# Designing a minibinder against a Clostridium A/B barrel protein

The target is a stress-response A/B barrel domain-containing protein from Clostridium. Its site is largely helical, with greasy side chains lying among lysines and other polar residues.

Target sequence: MFTHIVLFKLKEPTTENLKFVEKTLLSMNGMIKELKRLEVGVDVIKSDRSYDVGIITRFDNKEDYLSYDVNEFHVEKVKKVIGPYMEGSKTLDF

Starting binder, 84 residues: SEKLEEAKEALEILKEGKEKNYRQKIYMLIIDVMQMAQELGSKELLKKVVSLKGLFVKTKDAEEIIAKLEEVIEEVEAADEAAQ

Backbone model:
């Protein structure tokens, strides 16, 4: 099993923008064969260390993650759509 | 269904052309319709909505997208009624 985690920081973390980003990330459910598990959350603590939106994705193996990474739906309909809202992100893979 | 009625209301507001952040709201509506197509199990409708989602990313013409989205929502409504 391979796990890819991303923490996003938004330029403007308004309620509307957070909801849009969350909904766009969740739209991958049922659309990408290799993506076995998808969890999306909006931060509720809002501390100085907090990010704004988190995503946890799970795959059978690293090769399936690499296929997901370049998948057309992921790239064109999710990644490119939310990209302009992002100030930055951090990842963890295991 | 409640989701369908909410989608129809959102569409009518968008057609008025007065919405702040209307492109963001259009995309969210497309995603809602995509979920309805998935729940109905209609591969045909799902393909139409995914195609429309892709077109929306590539085009600045919101009026064309809204018109196509209205058409798909009518198809979802017809399919939903047939399933009752």
């Amino acid at each position: 099993m391979f796990t890819h985690i991303v923490l996003f920081k938004l330029k403007e973390p308004t309620t509307e923008n957070l909801k849009f980003v969350e909904k766009t990330l969740l739209s991958m459910n049922g659309m990408i064969k290799e993506l076995k598990r998808l969890e999306v959350g909006v931060d509720v603590i809002k501390s100085d260390r907090s990010y704004d939106v988190g995503i946890i994705t799970r795959f059978d193996n690293k090769e399936d993650y690499l296929s997901y990474d370049v998948n057309e739906f992921h790239v064109e309909k999710v990644k490119k759509v939310i990209g302009p809202y992002m100030e930055g992100s951090k990842t963890l893979d295991f | 269904s409640e989701k369908l009625e909410e989608a129809k209301e959102a569409l009518e507001i968008l057609k008025e052309g007065k919405e702040k952040n209307y492109r963001q709201k259009i995309y969210m509506l497309i995603i809602d319709v995509m979920q309805m197509a998935q729940e109905l199990g209609s591969k045909e409708l799902l393909k139409k909505v995914v195609s429309l989602k892709g077109l929306f990313v590539k085009t600045k013409d919101a009026e064309e997208i809204i018109a196509k989205l209205e058409e798909v929502i009518e198809e979802v409504e017809a399919a939903d009624e047939a399933a009752q």

The site takes in a stretch from target E16 to M31 and another from F73 to Y85. The binder meets it mainly with helices 2 and 3. Every structure and every effect on binding here is computed by a prediction model, not measured.

Each design applies one or more replacements to the binder and is compared with the best design so far.

## The faces of helices 2 and 3

Problem: How would binding shift if the binder took on N21G, M34Q, V50G and K53L?

Solution: It would probably weaken, so the starting design stays. Binder N21 hydrogen-bonds to target E16, while M34, V50 and K53 all touch target F73. The glycines strip away side chains, and one may loosen helix 3, but the model cannot place this variant reliably and no single replacement can be blamed.

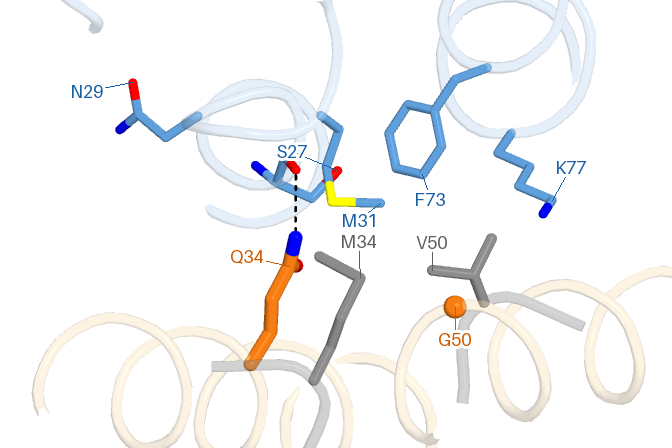
M34Q and V50G near target S27, M31, F73 and K77, with old side chains gray, new ones orange and target residues blue. In every panel, a dashed line is a polar contact in that particular model; the text follows the consensus of the predictions, so the two can differ.

Problem: What does I31V do to binding?

Solution: It is predicted to weaken binding and is dropped. Binder I31, in helix 2, rests against target K23, T24 and S27. Valine is just one carbon smaller, yet the binder's placement becomes uncertain, suggesting that this spot needs isoleucine's full reach.

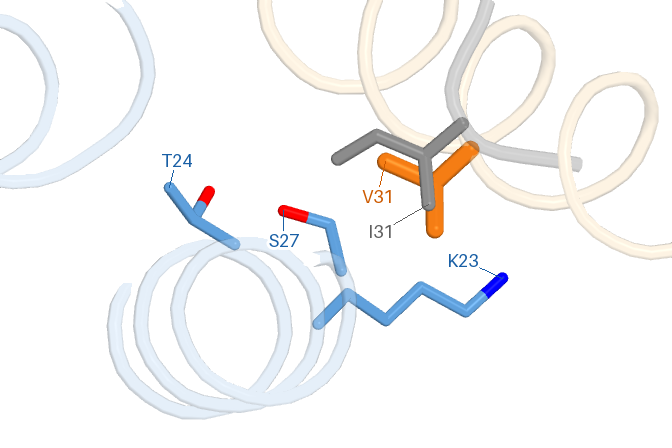
I31V beside target K23, T24 and S27.

Problem: What's F56H likely to do to binding?

Solution: Likely enhance it, and this becomes the best design so far. Neither side chain at this helix 3 position holds a contact with the target, so the effect seems indirect. The backbones of binder V50 and L52 gain hydrogen bonds to target K77, and binder L55 meets target V81. Meanwhile, the V50 and K53 side chains leave target K77, and K53 loses its hydrogen bond to target S27.

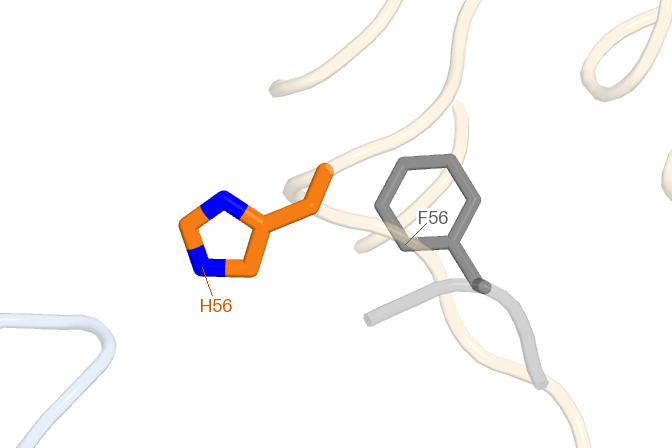
F56H, with the old binder laid onto the new pose and no target residue close enough to draw.

Problem: Does the variant with Q24W, K25D, D32Y and Q38K gain or lose affinity?

Solution: It loses predicted affinity and is set aside. Three polar links from helix 2 are at stake: Q24 hydrogen-bonds to target N17 and Y85, D32 forms a salt bridge with target K23, and Q38 bonds to the backbone of target N29. K25D also puts an acid near target E16. Any of these could matter, and no dependable pose emerges.

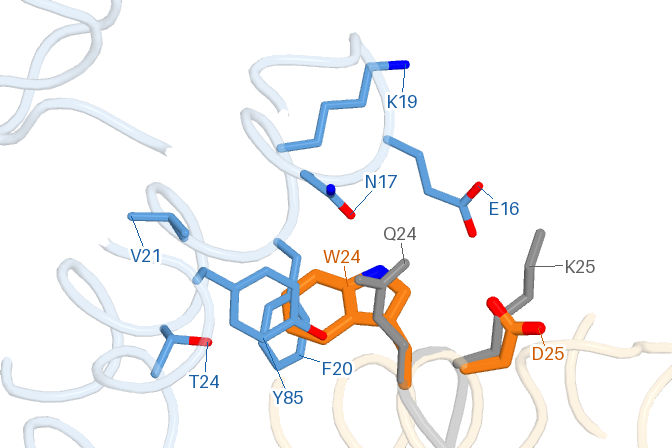
Q24W and K25D laid onto the earlier pose, near target E16, N17, F20 and Y85.

Problem: How would binding shift with N21T, Y27W, Q38N and L46Y?

Solution: It would likely weaken greatly, so none is kept. Binder Y27 lies against target F20 and V81 and hydrogen-bonds to the backbone of target K77, using a hydroxyl that tryptophan lacks. The other replacements alter residues touching target E16, N29 and M31. With the pose unresolved, their shares of the loss are unknown.

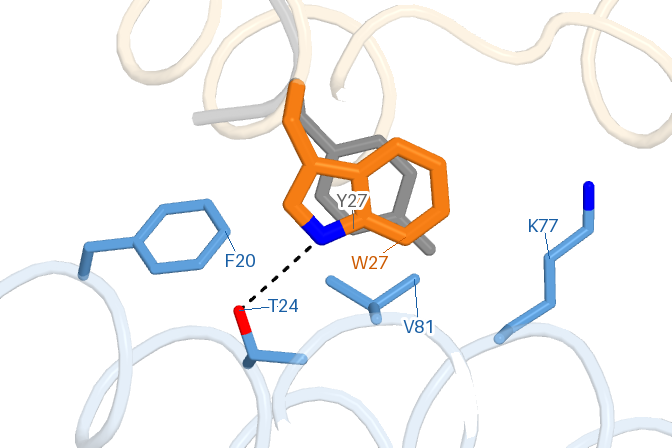
Y27W among target F20, T24, K77 and V81.

Problem: What does K53M do to binding?

Solution: It strengthens predicted binding greatly and joins F56H in the best design so far. Since F56H, binder K53 has had no lasting contact, whereas methionine settles against target F73 and K77. A flexible, uncharged chain plausibly suits the aromatic ring and the lysine's hydrocarbon stem, and it avoids pairing two positive charges. The gain comes despite binder N21 leaving target E16 and V50 losing its backbone bond to target K77.

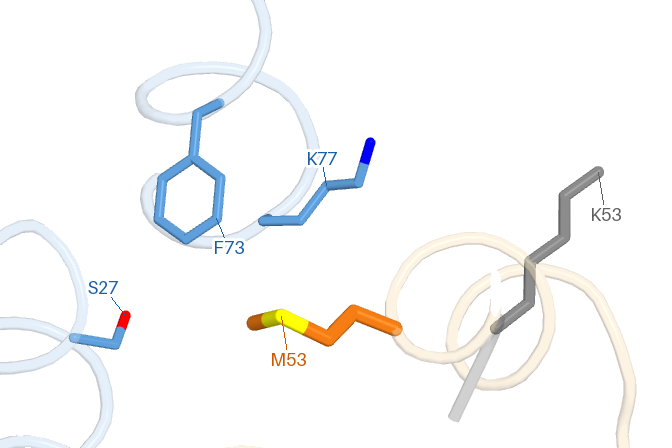
K53M beside target S27, F73 and K77.

Problem: What are Y27T, M28G, L46Q and M53F likely to do to binding?

Solution: Likely diminish it sharply, and all are discarded. Shrinking binder Y27 and M28 takes away much of the cover over target F20. L46Q sets a polar group by target M31, and M53F puts a rigid ring by target F73. The model finds no convincing arrangement, so the causes stay entangled.

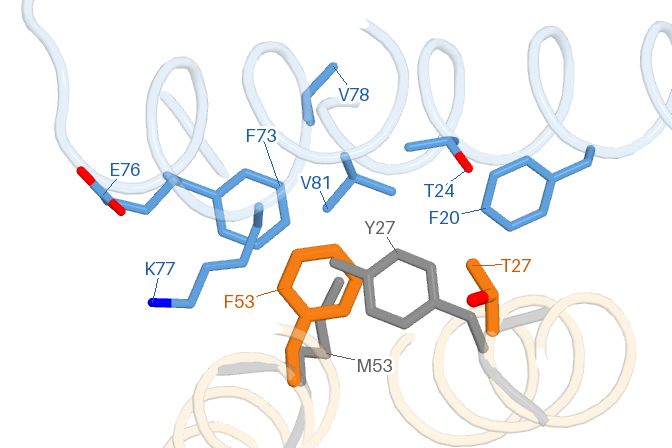
Y27T and M53F laid onto the earlier pose, near target F20, F73, K77 and V81.

## Along helix 2

Problem: Does the Q24M variant gain or lose affinity?

Solution: Neither; predicted affinity is about unchanged, and Q24 stays. Methionine gives up the hydrogen bonds to target N17 and Y85 but lies against both, along with target E16 and F20. Binder N21 and K25 also pick up polar links to target E16. The gains and losses seem to balance.

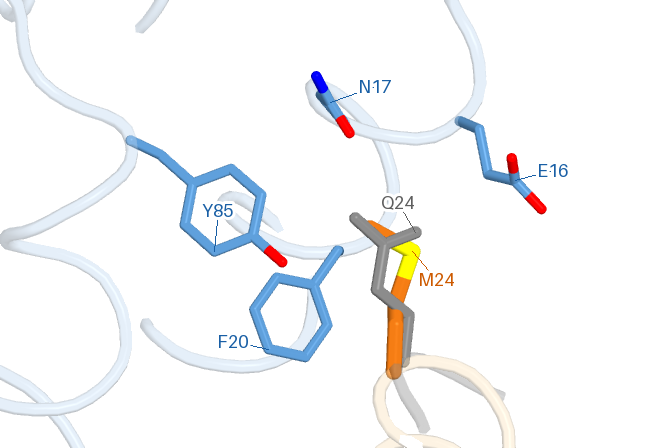
Q24M among target E16, N17, F20 and Y85.

Problem: How would binding shift if the binder took on I30M?

Solution: It would probably not shift, and I30 is retained. Although it neighbors binder I31, position 30 does not consistently reach the target with either side chain, which may explain why this swap of greasy residues is tolerated.

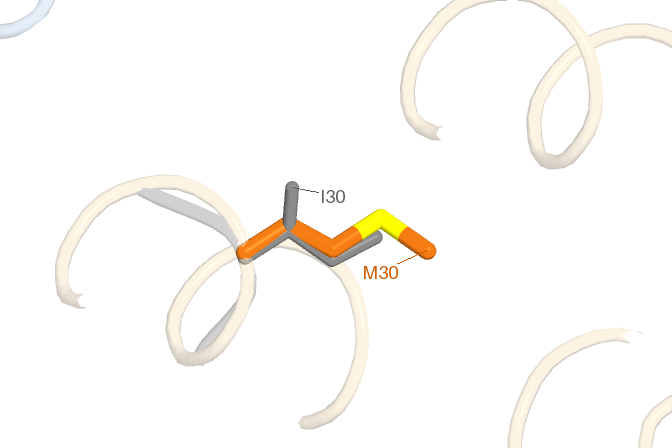
I30M, with no target residue near enough to draw.

Problem: What do Q24R, K25I, M28F and M34L do to binding?

Solution: They weaken predicted binding greatly and are rejected. Binder R24 bonds to target N17 but not Y85. Binder L34 keeps target M31 but loses S27 and F73, and binder L46 comes away from target M31. Binder F28 retains methionine's partners, and I25 has none. Thinner contact around target M31 and F73 may contribute, though no replacement is isolated.

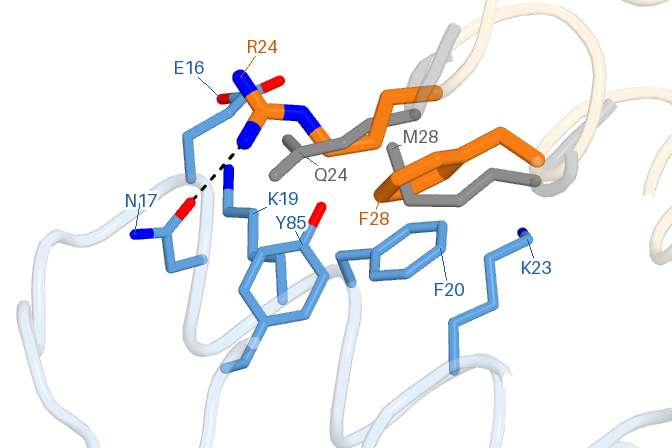
Q24R and M28F near target E16, N17, K19, F20, K23 and Y85.

Problem: What's M28Q likely to do to binding?

Solution: Likely diminish it, so M28 stays. Methionine spans target K19, F20 and K23, while glutamine reaches only the last two. The two are similar in length, but a polar amide is probably a poorer match for a ring flanked by lysine stems.

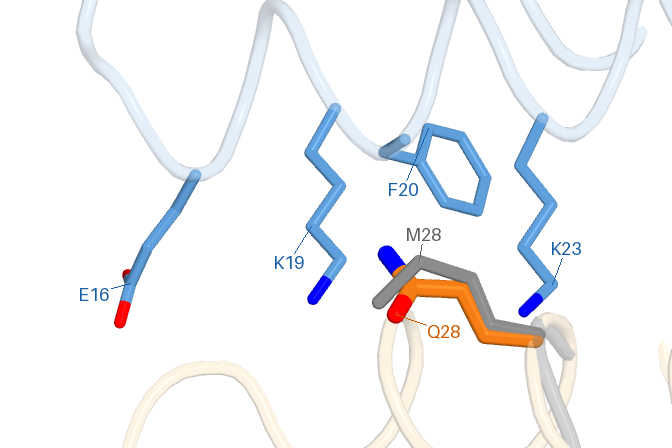
M28Q beside target E16, K19, F20 and K23.

## Helix 3 and its surroundings

Problem: Does the V57L variant gain or lose affinity?

Solution: Neither, by prediction, and it is not adopted. Binder V57 only grazes target E76 and V81. The longer leucine rests on target K77 and V81, but binder V50 loses target F73, so one contact may simply be traded for another.

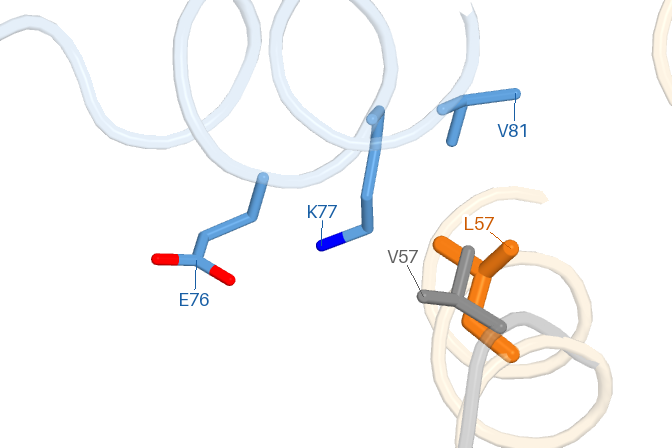
V57L near target E76, K77 and V81.

Problem: How would binding shift with L46Y alone?

Solution: It would likely weaken greatly, so L46 stays. Tyrosine still touches target M31, as leucine does, but binder Q38 loses its hydrogen bond to the backbone of target N29. The larger ring may push this end of the interface out of register. It could also account for the earlier loss in the group containing L46Y.

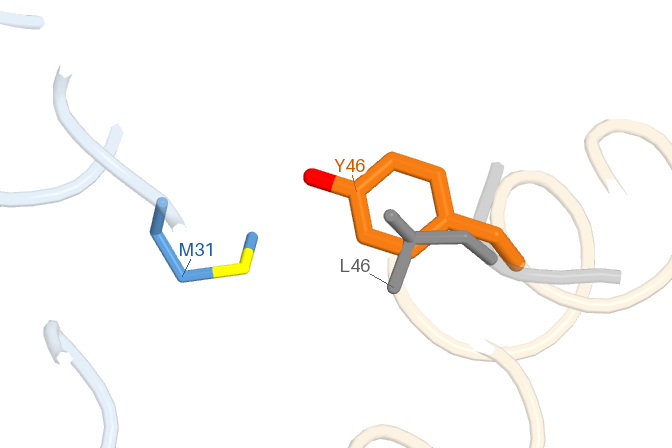
L46Y next to target M31.

Problem: What do Q24E, K25R, D32E and M53D do to binding?

Solution: They weaken modelled binding severely and are left behind. M53D puts a short, charged group where methionine lies against target F73 and K77. Q24E brings an acid near target E16, and D32E lengthens the partner of target K23. The first is a natural suspect, but without a trustworthy pose or separate tests that is a guess.

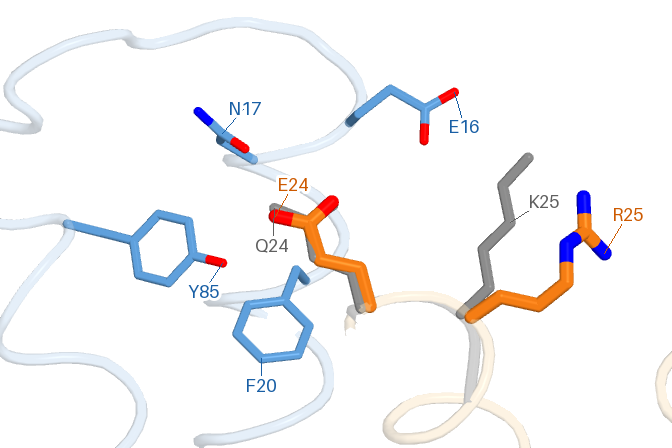
Q24E and K25R laid onto the earlier pose, near target E16, N17, F20 and Y85.

## Across the binding face

Problem: What are Y22A, Q24M, M34Q and A62L likely to do to binding?

Solution: Likely enhance it, and all four enter the best design so far. Binder M24 again lies against target E16, N17, F20 and Y85. Binder Q34 trades methionine's contacts with target S27, M31 and F73 for a hydrogen bond to the S27 backbone. Elsewhere, binder N21 bonds to target E16 and I31 regains target T24, while V50 leaves target F73.

Binder positions 22 and 62 make no persistent contact, and Q24M alone changed little, so credit cannot be assigned. M34Q also appeared in the first design, a reminder that a group's outcome does not judge each member.

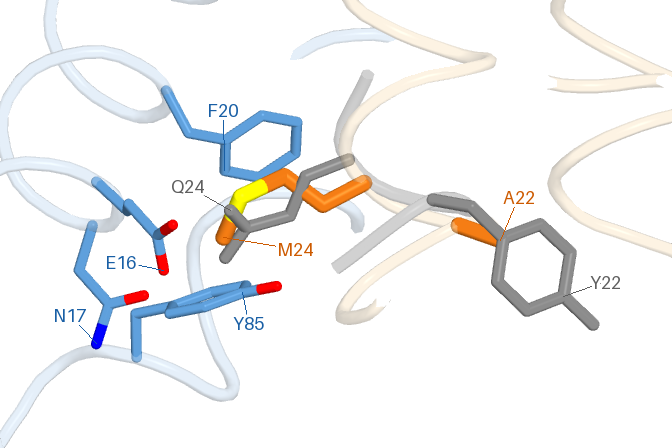
Q24M and Y22A, with target E16, N17, F20 and Y85.

Problem: Does the L46W variant gain or lose affinity?

Solution: It loses a great deal of predicted affinity and is dropped. Tryptophan still touches target M31, so the contacts alone do not explain the loss. Together with L46Y, it suggests that a large aromatic ring fits poorly here.

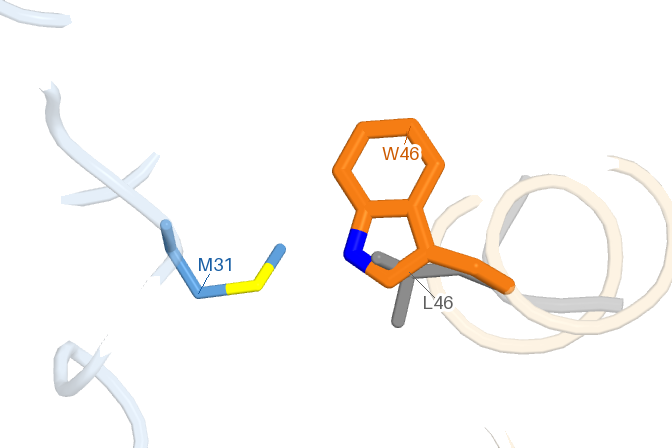
L46W next to target M31.

Problem: How would binding shift if the binder took on Q35E?

Solution: It would probably not shift, and Q35 stays. This helix 2 glutamine has no regular partner, and glutamate merely brushes target K23. The opposite charges form no salt bridge and seem to add little.

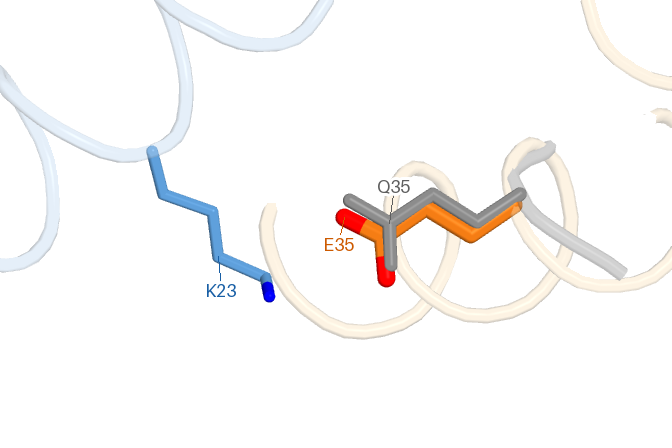
Q35E near target K23.

Problem: What does G54S do to binding?

Solution: Nothing notable; predicted binding holds steady, and G54 is kept. Glycine in helix 3 only skims target K77, whereas serine hydrogen-bonds to it. Such a bond may do little more than replace one with water.

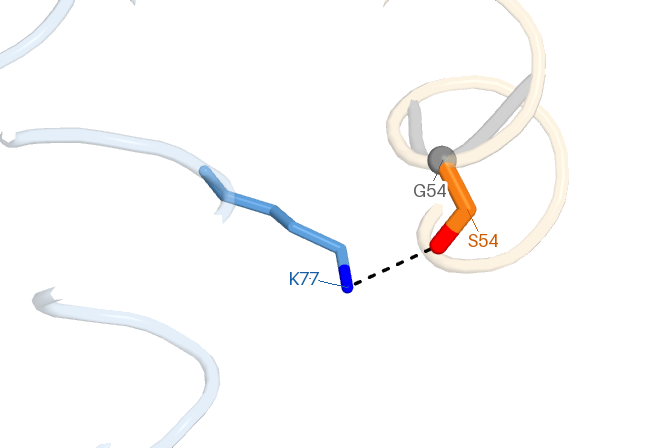
G54S beside target K77.

## What this target wants

The best design overall carries Y22A, Q24M, M34Q, K53M, F56H and A62L. Its interface is modelled with confidence, and it is predicted to bind far better than the start.

Final binder: SEKLEEAKEALEILKEGKEKNARMKIYMLIIDVQQMAQELGSKELLKKVVSLMGLHVKTKDLEEIIAKLEEVIEEVEAADEAAQ

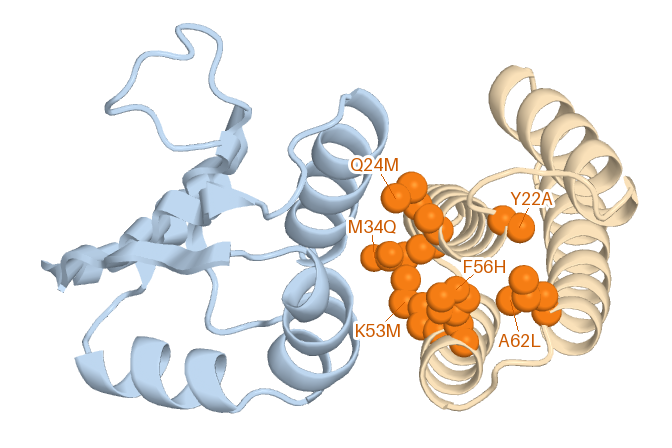
The final complex, target pale blue and binder pale orange, with side chains that differ from the start as orange spheres.

The predictions favor nonpolar side chains of well-matched size. The clearest gain is methionine at binder 53, against target F73 and K77. Isoleucine is preferred at binder 31, over target K23, T24 and S27, as are methionine at 28, on target F20 and K23, and leucine at 46, by target M31. Binder Y27 covers target F20 and V81 and bonds to the K77 backbone, though it is never changed alone.

Polar links complete the modelled interface: binder N21 to target E16, D32 to target K23, and Q34 and Q38 to the backbone of target S27 and N29. Their separate worth is untested. Binder 24 accepts glutamine or methionine, and histidine at 56 is favored over phenylalanine, apparently indirectly.

The predictions argue against large aromatics at binder 46, shortening 31 to valine, glutamine at 28 and a return to lysine at 53. Added contacts at binder 35, 54 and 57 bring no computed benefit.